The target is the DUF1232 domain-containing protein from Cryobacterium arcticum.

Target sequence: MDVFQKLIPGFWECLRAELVVPDQAEIDRLRASVPTYVESLGSNRESAMRLGEDLGLLHSGWESRAEEAQRIVRAVTVYFLDTEDNVPDYYLSGLKDDDHVIAAAFTALGLARAESA

Starting nanobody, numbered sequentially along the chain: QVQLQESGGGLVQAGGSLTLSCAVSGLVSSIMILGWFRQAPGKEREFVAAIRRVKGYTYYTDSVKGRFTISRDNAKNTVFLQMNSLKPEDTAVYYCAAQELTPDGRYDVRYGYDYWGQGTQVTVSS

Predicted complex (target, then binder):
Amino acid sequence: MDVFQKLIPGFWECLRAELVVPDQAEIDRLRASVPTYVESLGSNRESAMRLGEDLGLLHSGWESRAEEAQRIVRAVTVYFLDTEDNVPDYYLSGLKDDDHVIAAAFTALGLARAESA
Amino acid sequence: QVQLQESGGGLVQAGGSLTLSCAVSGLVSSIMILGWFRQAPGKEREFVAAIRRVKGYTYYTDSVKGRFTISRDNAKNTVFLQMNSLKPEDTAVYYCAAQELTPDGRYDVRYGYDYWGQGTQVTVSS
Repeated sequence: MDVFQKLIPGFWECLRAELVVPDQAEIDRLRASVPTYVESLGSNRESAMRLGEDLGLLHSGWESRAEEAQRIVRAVTVYFLDTEDNVPDYYLSGLKDDDHVIAAAFTALGLARAESA
Repeated sequence: QVQLQESGGGLVQAGGSLTLSCAVSGLVSSIMILGWFRQAPGKEREFVAAIRRVKGYTYYTDSVKGRFTISRDNAKNTVFLQMNSLKPEDTAVYYCAAQELTPDGRYDVRYGYDYWGQGTQVTVSS
């Protein structure tokens, strides 16, 4: 947890309350919502697709992850999904923040992100 | 299961201020949007303000912009509505409401609320 917090000091206030272990129904819903949300994005979909794939990697092996890792994965997934989604077009500045937060999760979990597209 | 409980309503003179609170309990982590609505006697319930729970973006109906402020304290699972410069037309029952994560991650801050509080009365006398 200390590593994750130190990587995201500007986002800690948004994320600190989201670091909870979800029940199975919640995490299944969050995981399923990621690709659906990415499909709803038009011109920004390519950038969001990468982040969606990264989240997919973070969710893989969910049942074997320690509780601290589960808290981090849950928090960054909720952060990604908390966007301005009643606008049919896209906002790239929010995706830079999402990228930062997701990258911090990979570092804190000791995982490598997929190769650049 | 999410439960919402409003408090802080009351009687206040025009030009006065009130702060409403909404305690959110149950499966709070599933909530993406928190909002305030109001219903005056004989009128339909109307949107007042909303906040995105995680990122904190705020939205207001035009008649309250500059007078009302929505905020939240996620550590205490509480959402607030600070109401300043109150007018008699602000008299209503105020409801706290919440939206869960949708299957496709899409939201409208004005519609689609899944959970509602019982309401708290705000009366603004002239």

Every structure and outcome here reflects a computed prediction of the interface, not a laboratory measurement.

## Mutant 1: R52H

R52H, in CDR2, ranks worse than the starting design. Arg52 forms a salt bridge with target Asp82 and lies against target Thr83, hydrogen-bonding to its backbone. The mutant cannot be placed reliably, but histidine, shorter and mostly uncharged, is probably a poorer partner for this acidic loop. Arg52 stays.

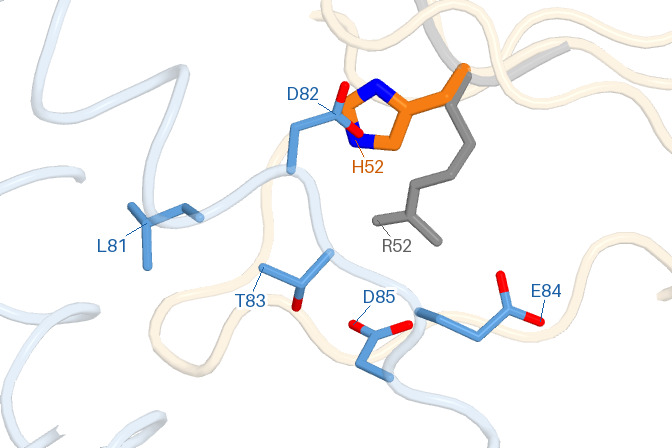
R52H overlaid on the earlier pose, with the old side chain in gray, the new one in orange and target residues Leu81 to Asp85 in blue. In every panel, a dashed line is a polar contact in that particular model; a bond that most other predictions lack is treated as absent in the text.

## Mutant 2: Y107L

The CDR3 substitution Y107L leaves predicted affinity about the same. Tyr107 hydrogen-bonds to target Asp85 through its own backbone, which may explain why the ring seems dispensable. Where the leucine would sit is uncertain, and the starting design is retained.

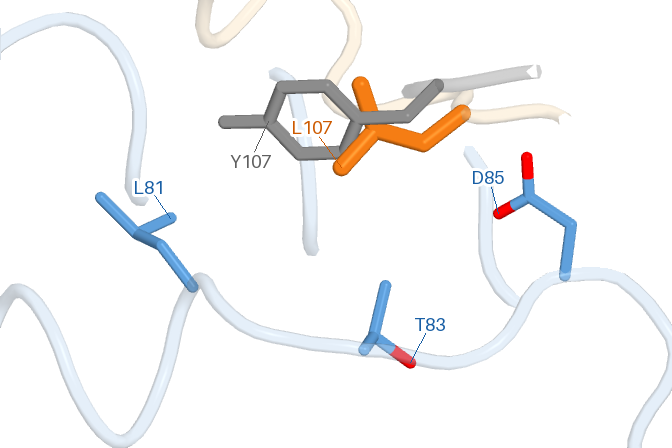
Y107L beside target Leu81, Thr83 and Asp85.

## Mutant 3: V54Y

With V54Y in CDR2, predicted affinity falls. Val54 nestles among target Glu18, Tyr79 and Asp82, and its backbone hydrogen-bonds to that aspartate. A site that suits compact valine may lack room for an aromatic ring, although there is no dependable structure of the mutant to confirm this. Valine is kept.

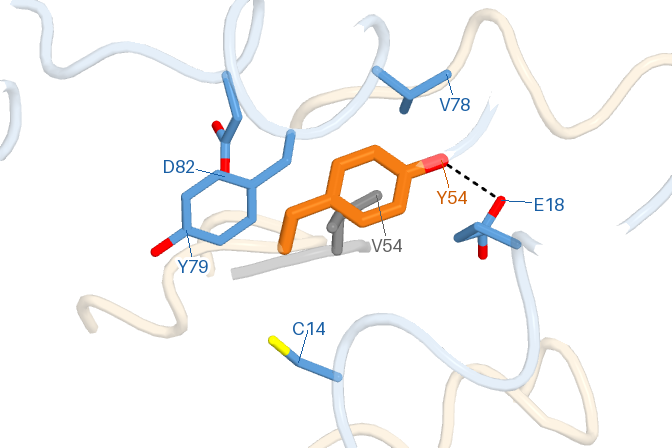
V54Y among target Cys14, Glu18, Val78, Tyr79 and Asp82.

## Mutant 4: Y107R

Y107R, in CDR3, is predicted to bind more tightly and becomes the best design so far. The contacts do not explain why. The backbone hydrogen bond to target Asp85 gives way to a glancing contact, while binder Arg52 loses its salt bridge to target Asp82 and binder Tyr59 its hydrogen bond to target Glu84. Since leucine makes no difference here, one plausible inference is that a positive charge complements the acidic loop even without a direct pairing.

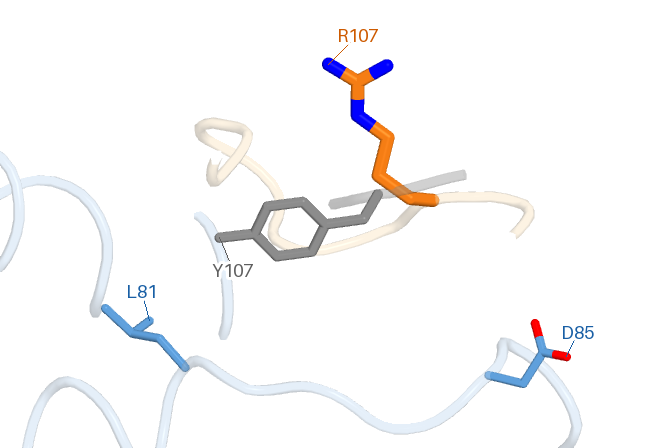
Y107R with target Leu81 and Asp85.

## Mutant 5: D104T

D104T, also in CDR3, is predicted to be tolerated, ranking about level with the best design so far. Both residues hydrogen-bond to target Ser40 through the binder's backbone, an interaction that needs no particular side chain. Binder Arg52 regains its salt bridge to target Asp82 without evident benefit, and the substitution is not adopted.

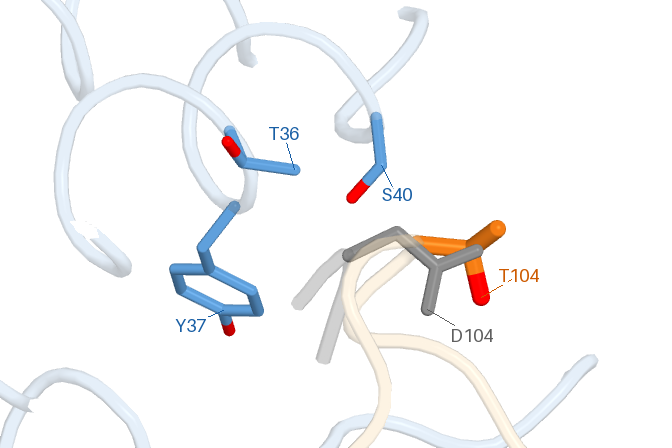
D104T near target Thr36, Tyr37 and Ser40.

## Mutant 6: V54T, Y59G and R106S

Combining V54T and Y59G in CDR2 with R106S in CDR3 makes predicted affinity fall sharply. In the best design so far, Val54 contacts target Glu18, Tyr79 and Asp82, and Tyr59 rests on target Asp85. Binder Arg106 lies against target Ser40 and Asn86, hydrogen-bonding to the serine's backbone.

The substitutions make the first position more polar and strip most or all of the side chain from the others. Lost packing is a likely cause, but the mutant's arrangement is uncertain and no single change can be blamed. All are discarded.

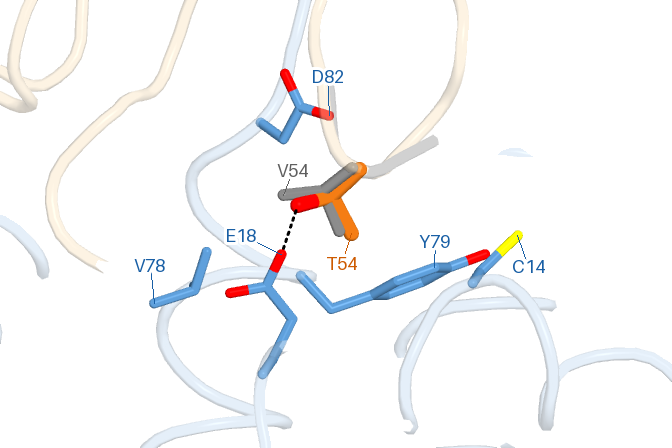
V54T with target Glu18, Val78, Tyr79 and Asp82.

## Mutant 7: K55W

K55W, in CDR2, ranks far worse. Lys55 lies along target Tyr79 and Asp82, bonds to the latter through its own backbone, and ends in a salt bridge with target Asp98. Tryptophan cannot be positioned with confidence, but it removes the charge and adds rigid bulk, either of which could account for the drop. Lysine stays.

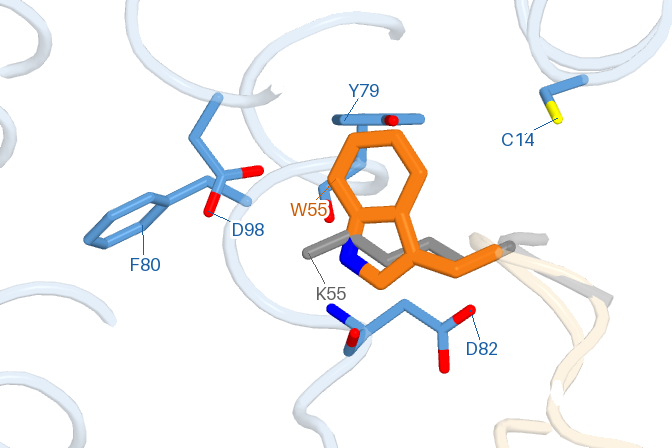
K55W overlaid on the earlier pose, near target Tyr79, Phe80, Asp82 and Asp98.

## Mutant 8: R106K

Predicted affinity hardly moves with R106K in CDR3. Lysine still rests against target Ser40 but gives up arginine's hydrogen bond to that residue's backbone and its contact with target Asn86. Those interactions may matter little, or the returning salt bridge between binder Arg52 and target Asp82 may offset them. Arg106 is retained.

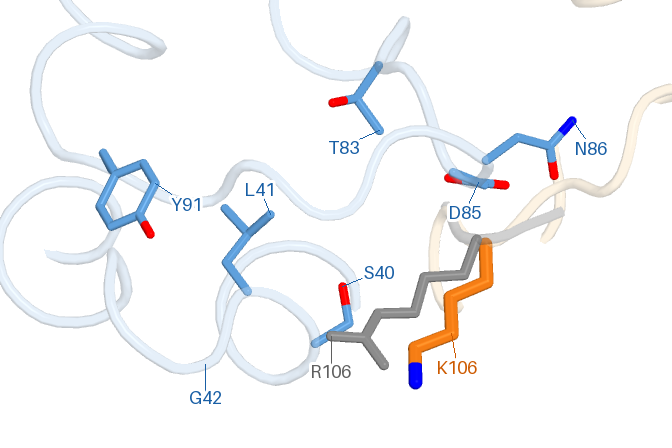
R106K with target Ser40, Thr83, Asp85 and Asn86.

## Mutant 9: V54A, K55G and G105Y

Together, V54A and K55G in CDR2 and G105Y in CDR3 are predicted to be severely damaging. Trimming Val54 and Lys55 removes atoms that pack against target Tyr79 and Asp82, along with the charge that pairs with target Asp98. Tyrosine meanwhile adds bulk where Gly105 only grazes target Tyr37 and Thr83. No trustworthy pose emerges and the effects cannot be separated, though the result agrees with the earlier sensitivity of positions 54 and 55. None is carried forward.

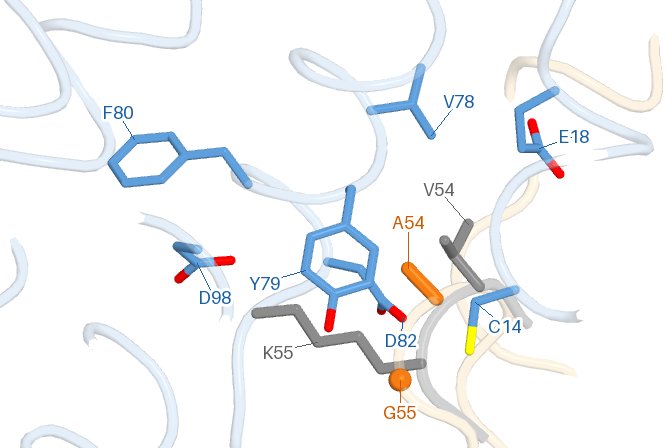
V54A and K55G overlaid on the earlier pose, with target Glu18, Tyr79, Asp82 and Asp98.

## Mutant 10: P103Y

P103Y, in CDR3, ranks about the same as the best design so far. Pro103 skims target Ser33, Thr36 and Tyr37, whereas tyrosine settles against target Thr36 and makes a backbone hydrogen bond to target Ser40. Added contacts therefore need not raise predicted affinity, and proline remains.

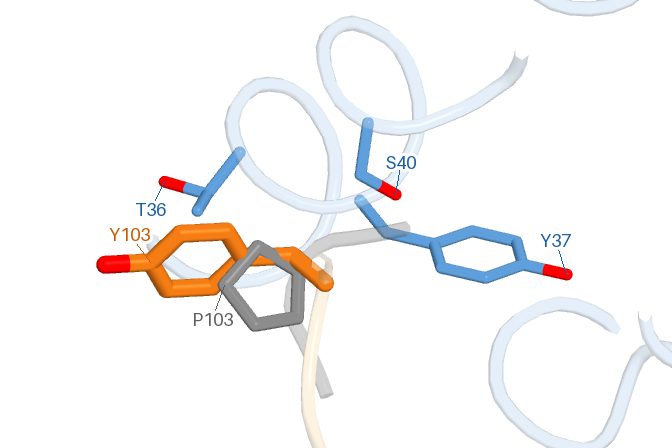
P103Y, with the old binder overlaid on the new pose, beside target Thr36, Tyr37 and Ser40.

## Mutant 11: P103G

P103G is likewise predicted to be tolerated, with no clear gain. Glycine only brushes target Thr36, Tyr37 and Ser40, while binder Arg52 recovers its salt bridge to target Asp82 and hydrogen-bonds to that residue's backbone. Rigid, bulky and flexible residues all rank alike, suggesting that position 103 contributes little. The design keeps Pro103.

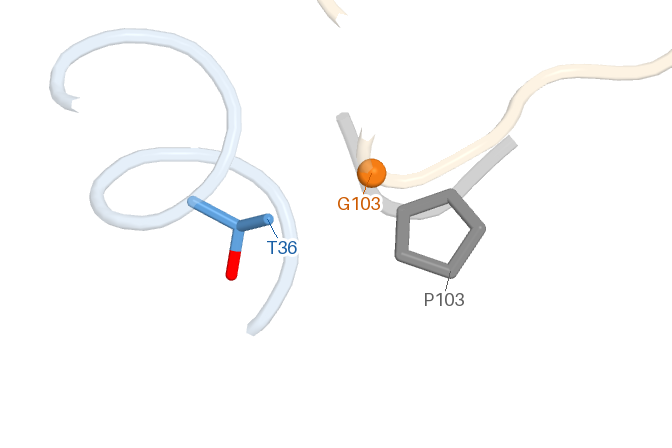
P103G next to target Thr36.

## Mutant 12: S29H

Predicted affinity rises with S29H in CDR1, which joins Y107R in the best design so far. Serine's hydrogen bond to target Glu26 is exchanged for packing of the histidine against target Val20. Elsewhere, binder Arg52 regains its salt bridge to target Asp82, and binder Lys55 hydrogen-bonds to the backbone of target Tyr79. That salt bridge also returns in mutants with unchanged rank, so the new packing or the lysine's bond seems the likelier explanation.

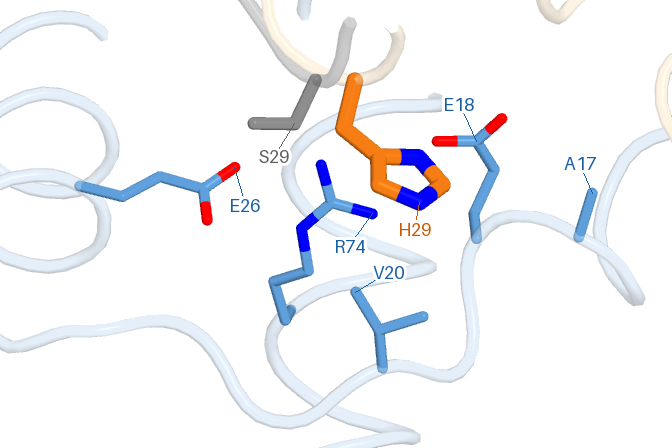
S29H among target Ala17, Glu18, Val20, Glu26 and Arg74.

## Mutant 13: Y59F

Y59F, in CDR2, is predicted to be advantageous and is carried forward. At this stage Tyr59 leans on target Glu84, whereas phenylalanine makes only a faint contact with target Val87, so the contacts offer no clear reason. The hydroxyl no longer has a hydrogen bond to the target, and removing it may spare the cost of shielding a polar group from water.

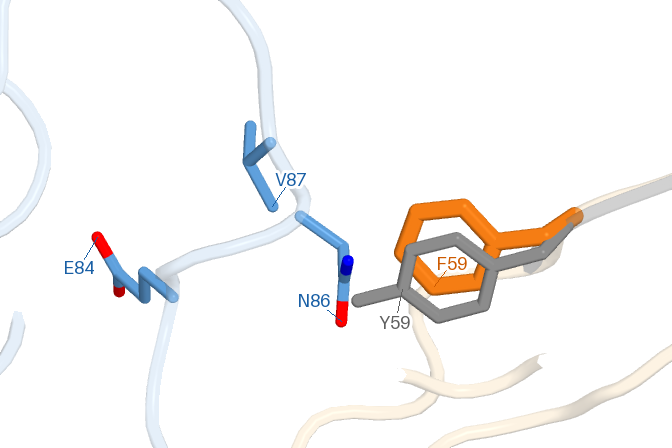
Y59F near target Glu84, Asn86 and Val87.

## Mutant 14: S30R, T102K and V109H

The mutant with S30R in CDR1 and T102K and V109H in CDR3 ranks better and becomes the best design so far. Ser30 only grazes target Arg29, while Arg30 forms a salt bridge with target Asp23, despite lying near that target arginine's like charge. Binder Thr102 lightly touches target Ser33, and Lys102 has no persistent partner. His109, replacing a valine without stable target contact, packs against target Glu84 and hydrogen-bonds to it through both backbone and side chain.

Binder Arg107 also engages, contacting target Thr83 and bonding to the backbones of target Leu81 and Asp85, although binder Met32 loses contact with target Val78. The new polar interactions plausibly drive the gain, but no substitution can be credited alone.

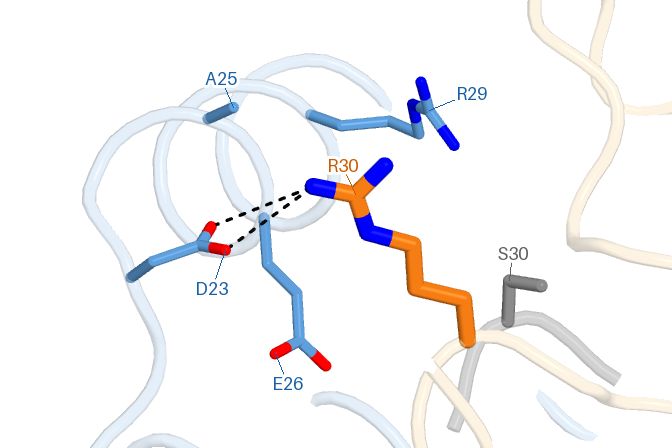
S30R with target Asp23, Ala25, Glu26 and Arg29.

## Mutant 15: H29F

H29F, in CDR1, is predicted to bind more weakly and is set aside. His29 sits against target Val20 and Arg74, with its backbone hydrogen-bonded to the arginine. Phenylalanine rests on target Glu26 instead, and binder Met32 loses its packing against target Leu81. An aromatic ring alone thus seems insufficient, and histidine's smaller size or polarity may suit these charged surroundings better.

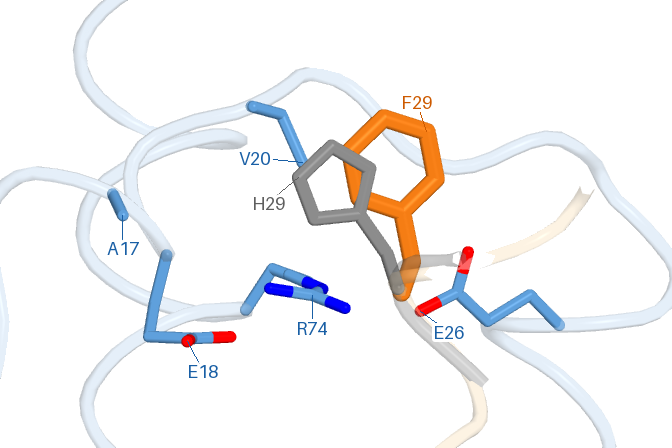
H29F among target Val20, Glu26 and Arg74.

## The final design

The best design overall is mutant 14, carrying S29H, S30R, Y59F, T102K, Y107R and V109H. It ranks far better than the start, and its interface is predicted with moderate confidence.

Final sequence: QVQLQESGGGLVQAGGSLTLSCAVSGLVHRIMILGWFRQAPGKEREFVAAIRRVKGYTFYTDSVKGRFTISRDNAKNTVFLQMNSLKPEDTAVYYCAAQELKPDGRRDHRYGYDYWGQGTQVTVSS

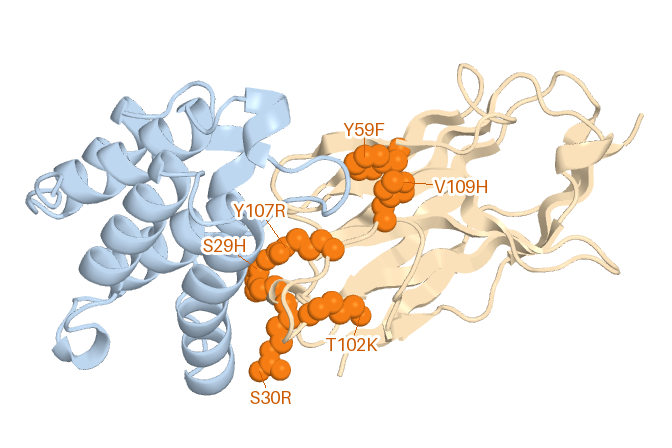
The final complex, with the target in pale blue, the binder in pale orange and side chains that differ from the start as orange spheres.

The predictions favor a binder that meets the target's acidic stretch from Asp82 to Asp85 with positive charges and hydrogen-bond donors. CDR2 appears to anchor the interface, with long, cationic Arg52 at target Asp82 and Glu84, compact Val54 against target Val78 and Tyr79, and Lys55 reaching target Asp98. Binder Met32 and Leu101 cover target Leu81, and binder Arg53 pairs with target Glu18, but these positions are untested.

Around this core, the favored binder residues are histidine at 29, phenylalanine at 59 and arginine at 107, with Arg30, Lys102 and His109 supported only as a group. Positions 103 and 104 tolerate the changes tried, and 106 accepts lysine. The predictions argue against histidine at 52, large aromatics at 54 or 55, phenylalanine at 29, and trimming several contacting side chains at once.